Client: How does an antibody grip a surface where acidic side chains and exposed backbone lie beside greasy patches? My target is a DUF695 domain-containing protein from Cryptosporangium: MADVAEHVVVARYRLAPGPSGTATNLANVYQLEEQLASAIETAGAGEFEQPQFGRDESGENELVLSAYGPDANRLFAAMEPALRSFPARPASVLLHYGAYDDPNAAEQLVRL

The starting antibody Fv is: VH: EVTLKESGPALVKPTQTLTLTCTFSGFSVSNVGFIAGWIRQPPGKALEWLANIQGKDKKHYNPSLKNRLTISKDTSKNQVVLTMTNMDPVDTATYYCARDKKGFFDVWGQGTMVTVSS VL: DIQMTQSPSSLSASVGDRVTITCLASEDVLDGLAWYQQKPGKAPKLLIYAADILQSGVPSRFSGSGSGTDYTLTISSLQPEDFATYYCQQGWLFPLTFGGGTKVEIK

Predicted structure:
Amino acid sequence: MADVAEHVVVARYRLAPGPSGTATNLANVYQLEEQLASAIETAGAGEFEQPQFGRDESGENELVLSAYGPDANRLFAAMEPALRSFPARPASVLLHYGAYDDPNAAEQLVRL
Amino acid sequence: EVTLKESGPALVKPTQTLTLTCTFSGFSVSNVGFIAGWIRQPPGKALEWLANIQGKDKKHYNPSLKNRLTISKDTSKNQVVLTMTNMDPVDTATYYCARDKKGFFDVWGQGTMVTVSS
Amino acid sequence: DIQMTQSPSSLSASVGDRVTITCLASEDVLDGLAWYQQKPGKAPKLLIYAADILQSGVPSRFSGSGSGTDYTLTISSLQPEDFATYYCQQGWLFPLTFGGGTKVEIK
């Protein structure tokens, strides 16, 4: 069985520490995850990978959300309403038009 | 129901390479939402995380063991594979595979004993 | 790396007692904390994740609380099947790290 060509959409959010129940707590991240997984499934656009947490190059807390599907544009279109409604900033989305490990695939960066 | 089973117990000699497999039932390792890891526990001691594999091929390793560990998937056998080089008697432990969900291990294998001795 | 310090390392209790185990993280883990139960010769079993969410199938006498660096597992009325070793684990940052464990023994 031949592998299906797939694209990747990667959203990144800076998670600032918030003093009073900000969008940076785990409950809000879990809610975003459910919204994204549901939107992607409803659109038949691909599959959502579980969220990753970490620190960016400057040492700030970061949330990374990845999804895979045959068409990054369709995938992003399904994800975009939930991604824009989540308030953590700065935030960006990378559309990668090829296999995740293909350094020559075209890319588009969208600032939220 | 998701279940995990590690390959059977092993006796290895110092300096040899250990290869362990974890076979998943009830869930595909090729699923993009799939995350799994390996954790070990020396007799009578605490749990120590070794490595995770996630998604298409994202990997994370315990930095104290990074140069010795390789984690991979074999989608044809629905398995996760751990390789650990240059084994030493201090590596004697029970090795567990487990499914990671949101940074927490919700399903564990029964564990396999690995003994390193001459 | 985030170090997890559990206390006490062991305790003795009777059936029906309220048991409290604490876990201190060396830095904020943003509620990314789990509790596991392990019986001798068995794999660990997830009890609590995200600091205070009870895993499906786990009895309601188990509860988690805390935030930031300080977390607590409580067993409201200890049962015979609860004599085990308990571990906390932070799932916030790699490397994932476990506490040293708390052995709960019958008095």
């Amino acid at each position: 069985m031949a592998d299906v060509a797939e694209h990747v959409v990667v959203a990144r959010y800076r998670l600032a520490p918030g003093p009073s129940g900000t969008a940076t707590n785990l409950a809000n991240v879990y809610q975003l995850e459910e919204q994204l997984a549901s939107a992607i499934e409803t659109a038949g656009a691909g599959e959502f990978e579980q969220p990753q947490f970490g620190r960016d190059e400057s040492g700030e807390n970061e949330l990374v959300l990845s999804a895979y599907g045959p068409d990054a544009n369709r995938l992003f279109a399904a994800m975009e309403p939930a991604l824009r409604s989540f308030p953590a900033r700065p935030a960006s989305v990378l559309l990668h038009y090829g296999a995740y490990d293909d350094p020559n695939a075209a890319e588009q960066l969208v600032r939220l | 129901e998701v279940t995990l089973k590690e390959s059977g117990p092993a006796l290895v000699k110092p300096t040899q390479t250990l290869t362990l497999t974890c076979t998943f039932s009830g869930f595909s390792v090729s699923n993009v939402g799939f995350i799994a890891g390996w954790i070990r526990q020396p007799p009578g001691k605490a749990l120590e995380w070794l490595a995770n594999i996630q998604g298409k091929d994202k990997k994370h390793y315990n930095p104290s063991l990074k140069n010795r560990l390789t984690i991979s998937k074999d989608t044809s056998k629905n398995q996760v594979v751990l390789t650990m080089t240059n084994m030493d008697p201090v590596d004697t432990a029970t090795y567990y595979c487990a499914r990671d969900k949101k940074g927490f291990f919700d399903v564990w294998g029964q564990g396999t004993m690995v003994t390193v001795s001459s | 790396d985030i170090q997890m310090t559990q206390s006490p390392s062991s305790l003795s209790a009777s059936v029906g007692d309220r048991v409290t185990i604490t876990c201190l993280a060396s830095e904020d883990v943003l509620d990314g904390l789990a509790w596991y139960q392990q019986k001798p010769g068995k794999a660990p079993k997830l009890l609590i994740y995200a600091a205070d969410i009870l895993q499906s199938g786990v009895p309601s006498r188990f509860s988690g609380s805390g935030s930031g660096t300080d977390y607590t597992l409580t067993i409201s009325s200890l049962q015979p099947e609860d004599f085990a070793t308990y571990y906390c684990q932070q799932g916030w940052l790699f490397p994932l790290t476990f506490g040293g464990g708390t052995k709960v023994e019958i008095k």

Consultant: It has to balance charge, hydrogen bonding and shape. All structures and binding changes here are computed predictions, not observations. H: and L: mark the antibody's heavy and light chains, unprefixed residues are the target's, and numbering is sequential along each chain.

Client: H:Val32 rests against Glu47 and Tyr68, and L:Leu93 against Gly54 and Arg55. What does H:Val32Ser/L:Leu93Asp do?

Consultant: Predicted affinity is far lower than the start's, and the mutant cannot be placed reliably on the target. Losing nonpolar packing may be the cause, but neither change can be blamed individually.

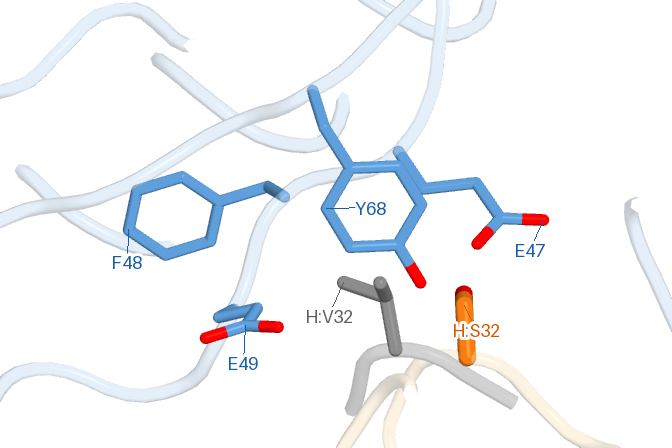
H:Val32Ser near Glu47 and Tyr68, with the old side chain gray, the new one orange and target residues blue. Here and below, any dashes link polar atoms that lie close in one sampled model; some don't hold up in repeat predictions, and the text doesn't count them.

Client: Suppose the partner change is at L:Asp31, which only grazes Leu26, giving L:Asp31Asn/L:Leu93Asp?

Consultant: Again predicted affinity is far lower, with no dependable bound structure. Suspicion falls on the shared L:Leu93Asp, although it is not isolated. Nearby Arg55 apparently does not guarantee that an acid will fit.

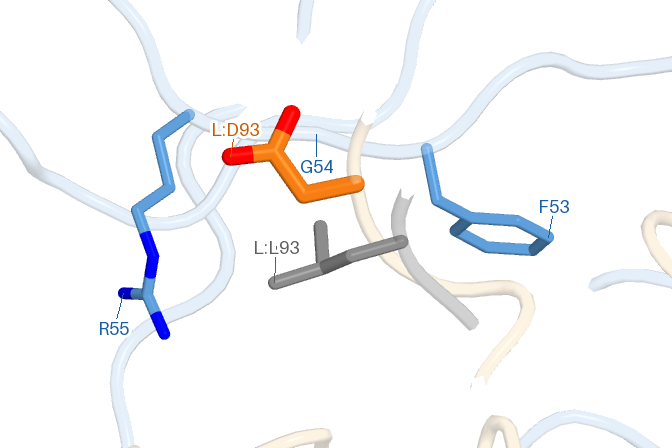
L:Leu93Asp beside Phe53, Gly54 and Arg55.

Client: H:Lys58, in CDR-H2, forms a salt bridge with Glu49 and a hydrogen bond with Ser66. How about H:Lys58Asn?

Consultant: That alone makes predicted affinity far lower and leaves the binding geometry uncertain. Asparagine is short and neutral, so the likely loss is a positive charge that reaches Glu49.

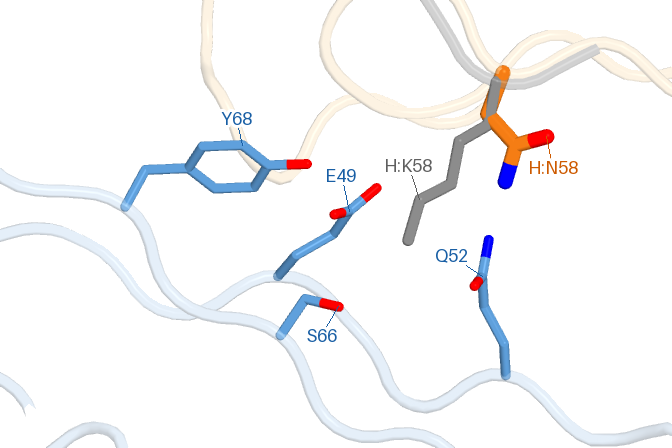
H:Lys58Asn with Glu49, Ser66 and Tyr68.

Client: In CDR-H1, H:Gly33 hydrogen-bonds to Gln50 through its backbone. What follows from H:Gly33Gln?

Consultant: Predicted affinity is higher, and this mutant becomes the running best. Glutamine keeps that bond and adds one to the backbone of Phe48, plausibly satisfying a polar group that glycine cannot reach. Elsewhere, L:Ala50 gains contact with Leu26.

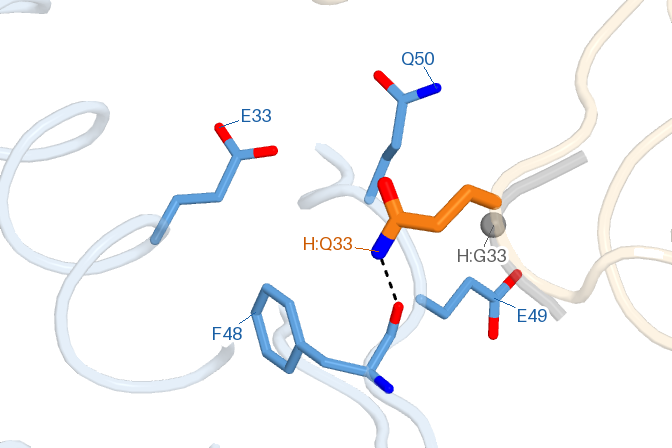
H:Gly33Gln alongside Phe48 and Gln50.

Client: So L:Ala50, in CDR-L2, now touches both Leu26 and Tyr30. And L:Ala50Tyr?

Consultant: It has lower predicted affinity than the running best. Tyrosine touches the same residues, and L:Leu30 even gains a backbone hydrogen bond with Leu26, so the contacts do not explain the drop. The ring may simply be too bulky.

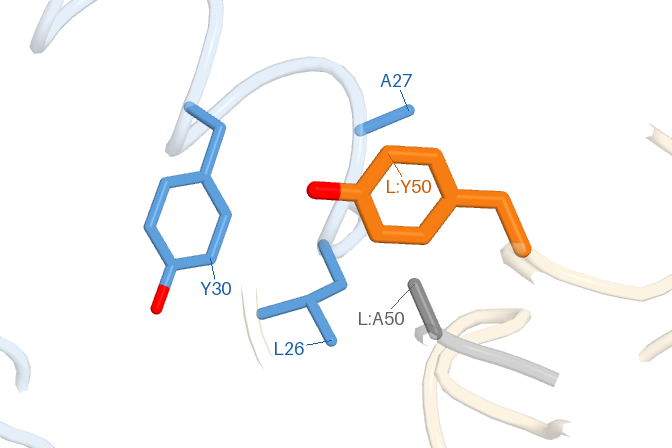
L:Ala50Tyr next to Leu26 and Tyr30.

Client: What about L:Asp31Gly, at that CDR-L1 position skimming Leu26?

Consultant: Predicted affinity is about the same, so aspartate stays. Glycine also hardly meets Leu26, and L:Ala50 loses its contact there. The acidic side chain seems to contribute little.

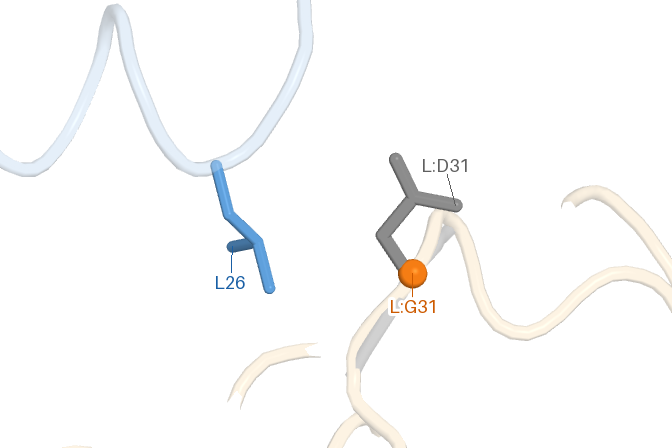
L:Asp31Gly near Leu26.

Client: Its neighbour L:Gly32 also just brushes Leu26. How does L:Gly32Leu fare?

Consultant: Predicted affinity is far higher, and the change joins H:Gly33Gln in the running best. Leucine nestles against Leu26 and Phe53, probably burying hydrophobic surface that glycine leaves uncovered. Meanwhile L:Trp92 trades Leu15 for Gly54, and L:Ala50 lets go of Leu26.

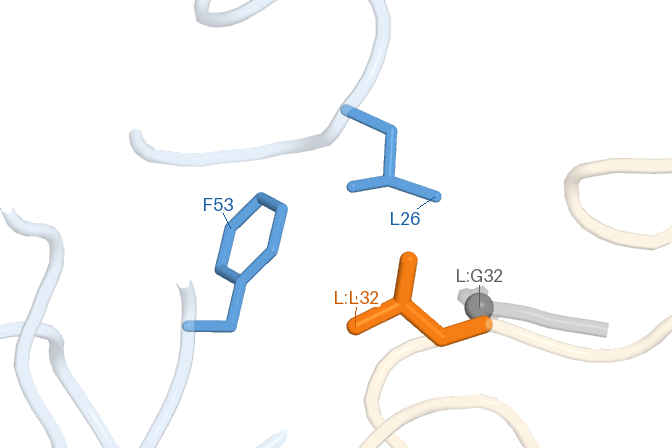
L:Gly32Leu with Leu26 and Phe53.

Client: In CDR-H3, H:Lys101 makes only marginal contact with Gln50. Does H:Lys101Asn matter?

Consultant: It leaves predicted affinity essentially unchanged and is not kept. Asparagine is equally peripheral to Gln50. Unlike H:Lys58, this lysine has no salt bridge to the target, which may be why its charge is dispensable.

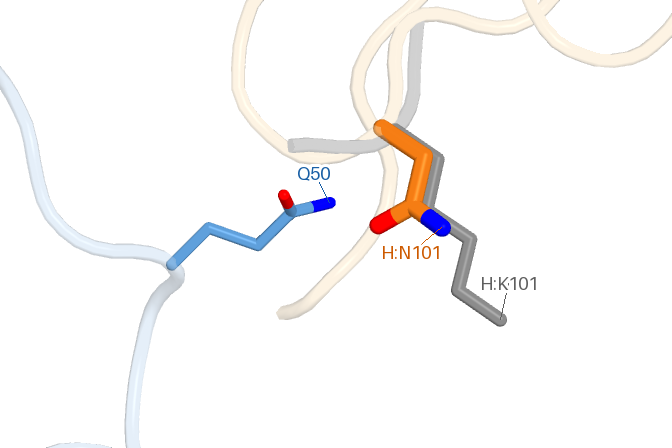
H:Lys101Asn near Gln50.

Client: With L:Leu32 lying against Leu26 and Phe53, what does L:Leu32Phe give?

Consultant: Far lower predicted affinity. Phenylalanine reaches the same pair, but L:Ala50 loses Tyr30, while H:Gln54 and H:Lys58 gain packing with Gln52 and Glu49, respectively. The larger, rigid ring may fit poorly and shift the surrounding interface.

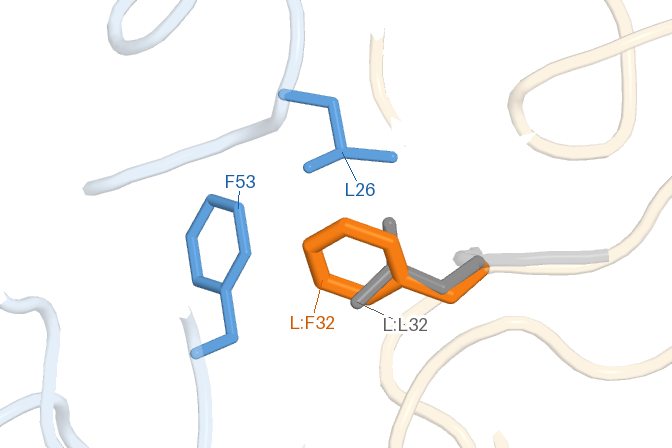
L:Leu32Phe beside Leu26 and Phe53.

Client: Back at L:Leu93, which covers Gly54 and Arg55 from CDR-L3, what happens with L:Leu93Trp?

Consultant: Predicted affinity is lower, so leucine remains. Tryptophan has the same partners, leaving no clear explanation in the contacts. Perhaps a compact aliphatic group follows this strand better than a broad ring.

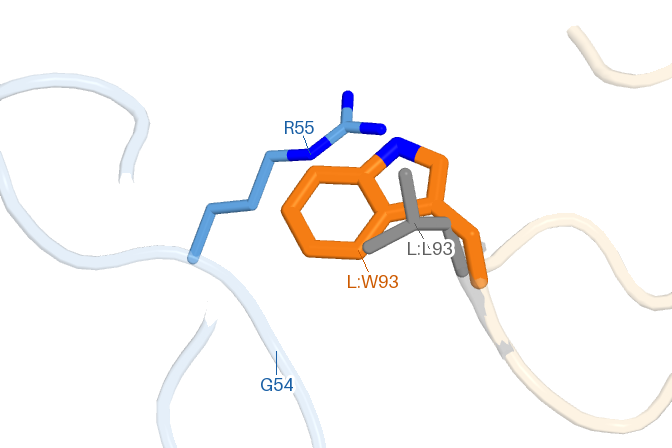
L:Leu93Trp with Gly54 and Arg55.

Client: And L:Leu32His, again replacing the leucine against Leu26 and Phe53?

Consultant: This mutant comes out lower in predicted affinity. Histidine retains both contacts, L:Trp92 moves from Gly54 back to Leu15, and H:Lys56 picks up Tyr100. A polar ring is presumably a poorer match than leucine for this greasy patch.

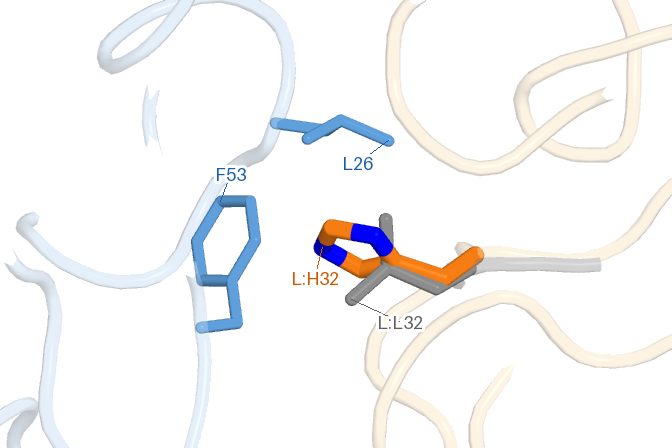
L:Leu32His next to Leu26 and Phe53.

Client: H:Gly103 has no lasting target contact, while L:Trp92 lies against Phe53, Gly54 and Asn61. What of H:Gly103Gln/L:Trp92Leu?

Consultant: Predicted affinity is higher, and both changes enter the running best. Glutamine hydrogen-bonds to the Pro51 backbone and leans on Phe53, whereas leucine only skims tryptophan's former partners. H:Val32 also gains Phe48, and H:Lys58 a hydrogen bond to Tyr68. New bonding or relief of crowding could be responsible; this pair cannot separate them.

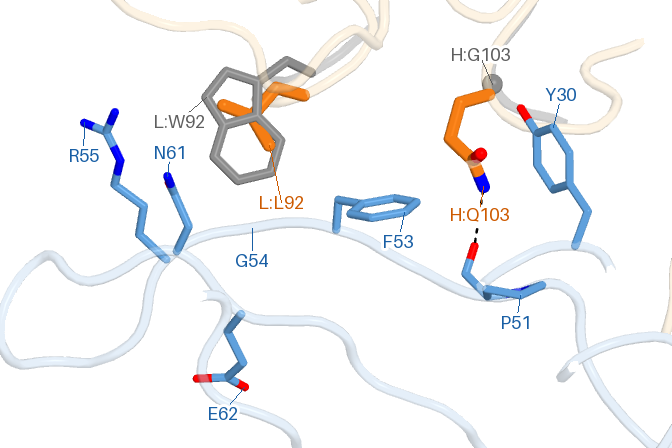
H:Gly103Gln/L:Trp92Leu among Pro51, Phe53, Gly54 and Asn61.

Client: H:His60 makes no consistent contact, and the backbone of H:Asp100 hydrogen-bonds to Gln50. How does H:His60Phe/H:Asp100Val compare?

Consultant: Predicted affinity holds roughly level, and neither change is adopted. Valine preserves the backbone bond, which needs no particular side chain, and phenylalanine just reaches Gln52. H:Lys56 gains Tyr100, perhaps offsetting the contacts lost from H:Val32 to Phe48, H:Gln54 to Glu49 and H:Lys58 to Tyr68.

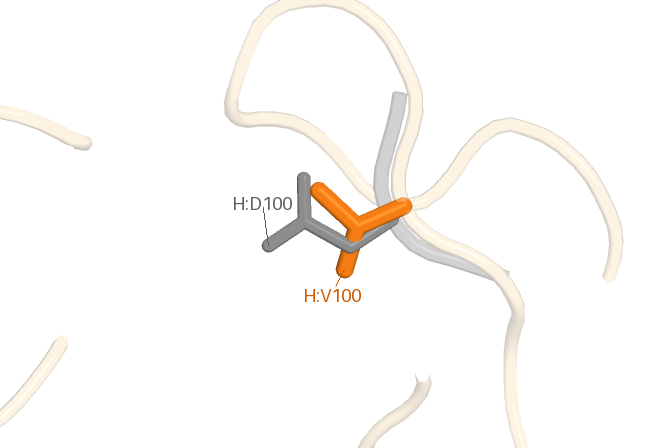
H:Asp100Val, with no target residue close enough to be drawn.

Client: H:Gln103 engages Pro51 and Phe53, while L:Asp31 still grazes Leu26. What does H:Gln103Gly/L:Asp31Gly show?

Consultant: Little difference in predicted affinity, so the running best stands. The glutamine's contacts vanish, and L:Gly31 stays marginal. Since L:Asp31Gly alone is neutral in an earlier background, the glutamine looks dispensable. That points indirectly to L:Trp92Leu as the main source of the paired gain.

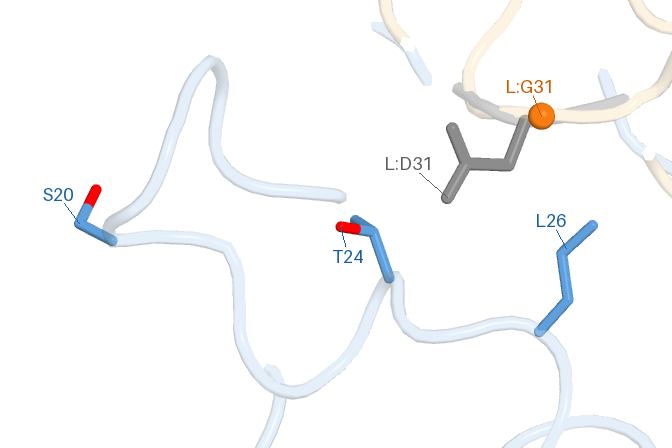
L:Asp31Gly with Ser20, Thr24 and Leu26.

Client: Given that aspartate's faint contact with Leu26, what about L:Asp31His?

Consultant: Predicted affinity scarcely moves, and the change is left out. Histidine does settle against Leu26, but L:Ile53 loses its packing with Tyr30, so the effects may cancel.

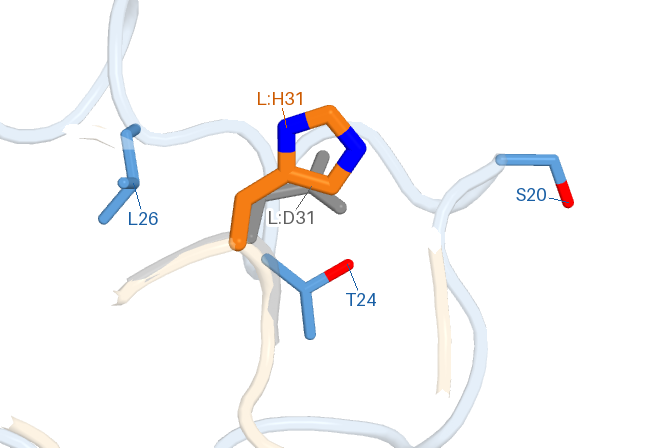
L:Asp31His near Ser20, Thr24 and Leu26.

Client: H:Asp100 has its backbone bond to Gln50, and L:Glu27 a salt bridge with Arg55. What comes of H:Asp100Lys/L:Glu27Asp?

Consultant: Much the same predicted affinity, so neither is carried forward. Both interactions survive, probably because the backbone bond is indifferent to side-chain charge and the shorter acid still reaches Arg55.

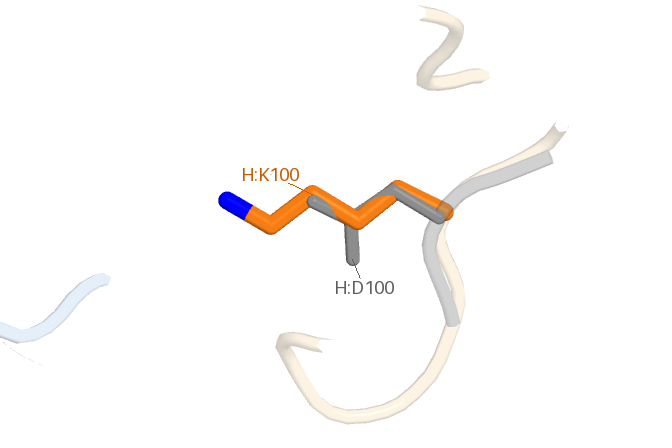
H:Asp100Lys, with no target residue near enough to appear.

Client: Which design is best overall?

Consultant: The one carrying H:Gly33Gln/H:Gly103Gln/L:Gly32Leu/L:Trp92Leu, with far higher predicted affinity than the start and a confidently modelled interface: VH: EVTLKESGPALVKPTQTLTLTCTFSGFSVSNVQFIAGWIRQPPGKALEWLANIQGKDKKHYNPSLKNRLTISKDTSKNQVVLTMTNMDPVDTATYYCARDKKQFFDVWGQGTMVTVSS VL: DIQMTQSPSSLSASVGDRVTITCLASEDVLDLLAWYQQKPGKAPKLLIYAADILQSGVPSRFSGSGSGTDYTLTISSLQPEDFATYYCQQGLLFPLTFGGGTKVEIK

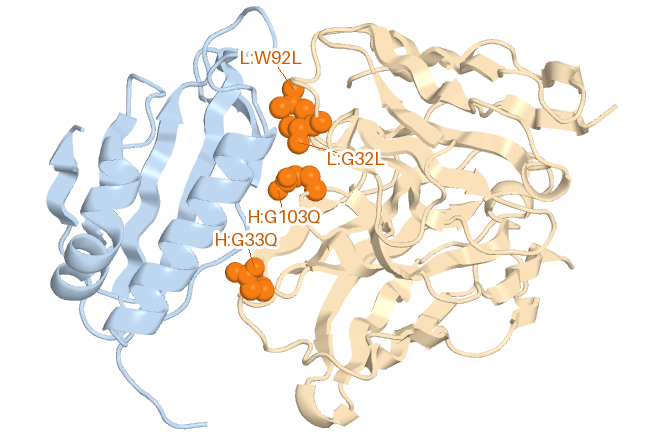
The whole final complex, with the target pale blue, the binder pale orange and side chains that differ from the start as orange spheres.

Client: What does this target want from a binder?

Consultant: The predictions favor long, positive side chains facing its acids: H:Lys58 at Glu49, H:Lys56 at Glu6 and H:Lys102 at Glu33, though only the first is tested by substitution. They also favor glutamine at H:33 to reach the Phe48 backbone, beside the heavy chain's backbone bonds to Gln50. Either acid at L:27 can pair with Arg55.

For packing, they favor moderately sized aliphatic groups, above all leucine at L:32 against Leu26 and Phe53. Leucine also suits L:93 and probably L:92, while the case for H:Val32 rests mainly on its contacts. L:31, H:60, H:100, H:101 and apparently H:103 tolerate the replacements examined.

The predictions argue against shortening and neutralizing H:Lys58, against rings at L:32, L:50 and L:93, and probably against an acid at L:93. Those rings touch the same target residues as the side chains they replace, so fit appears to matter more than bulk.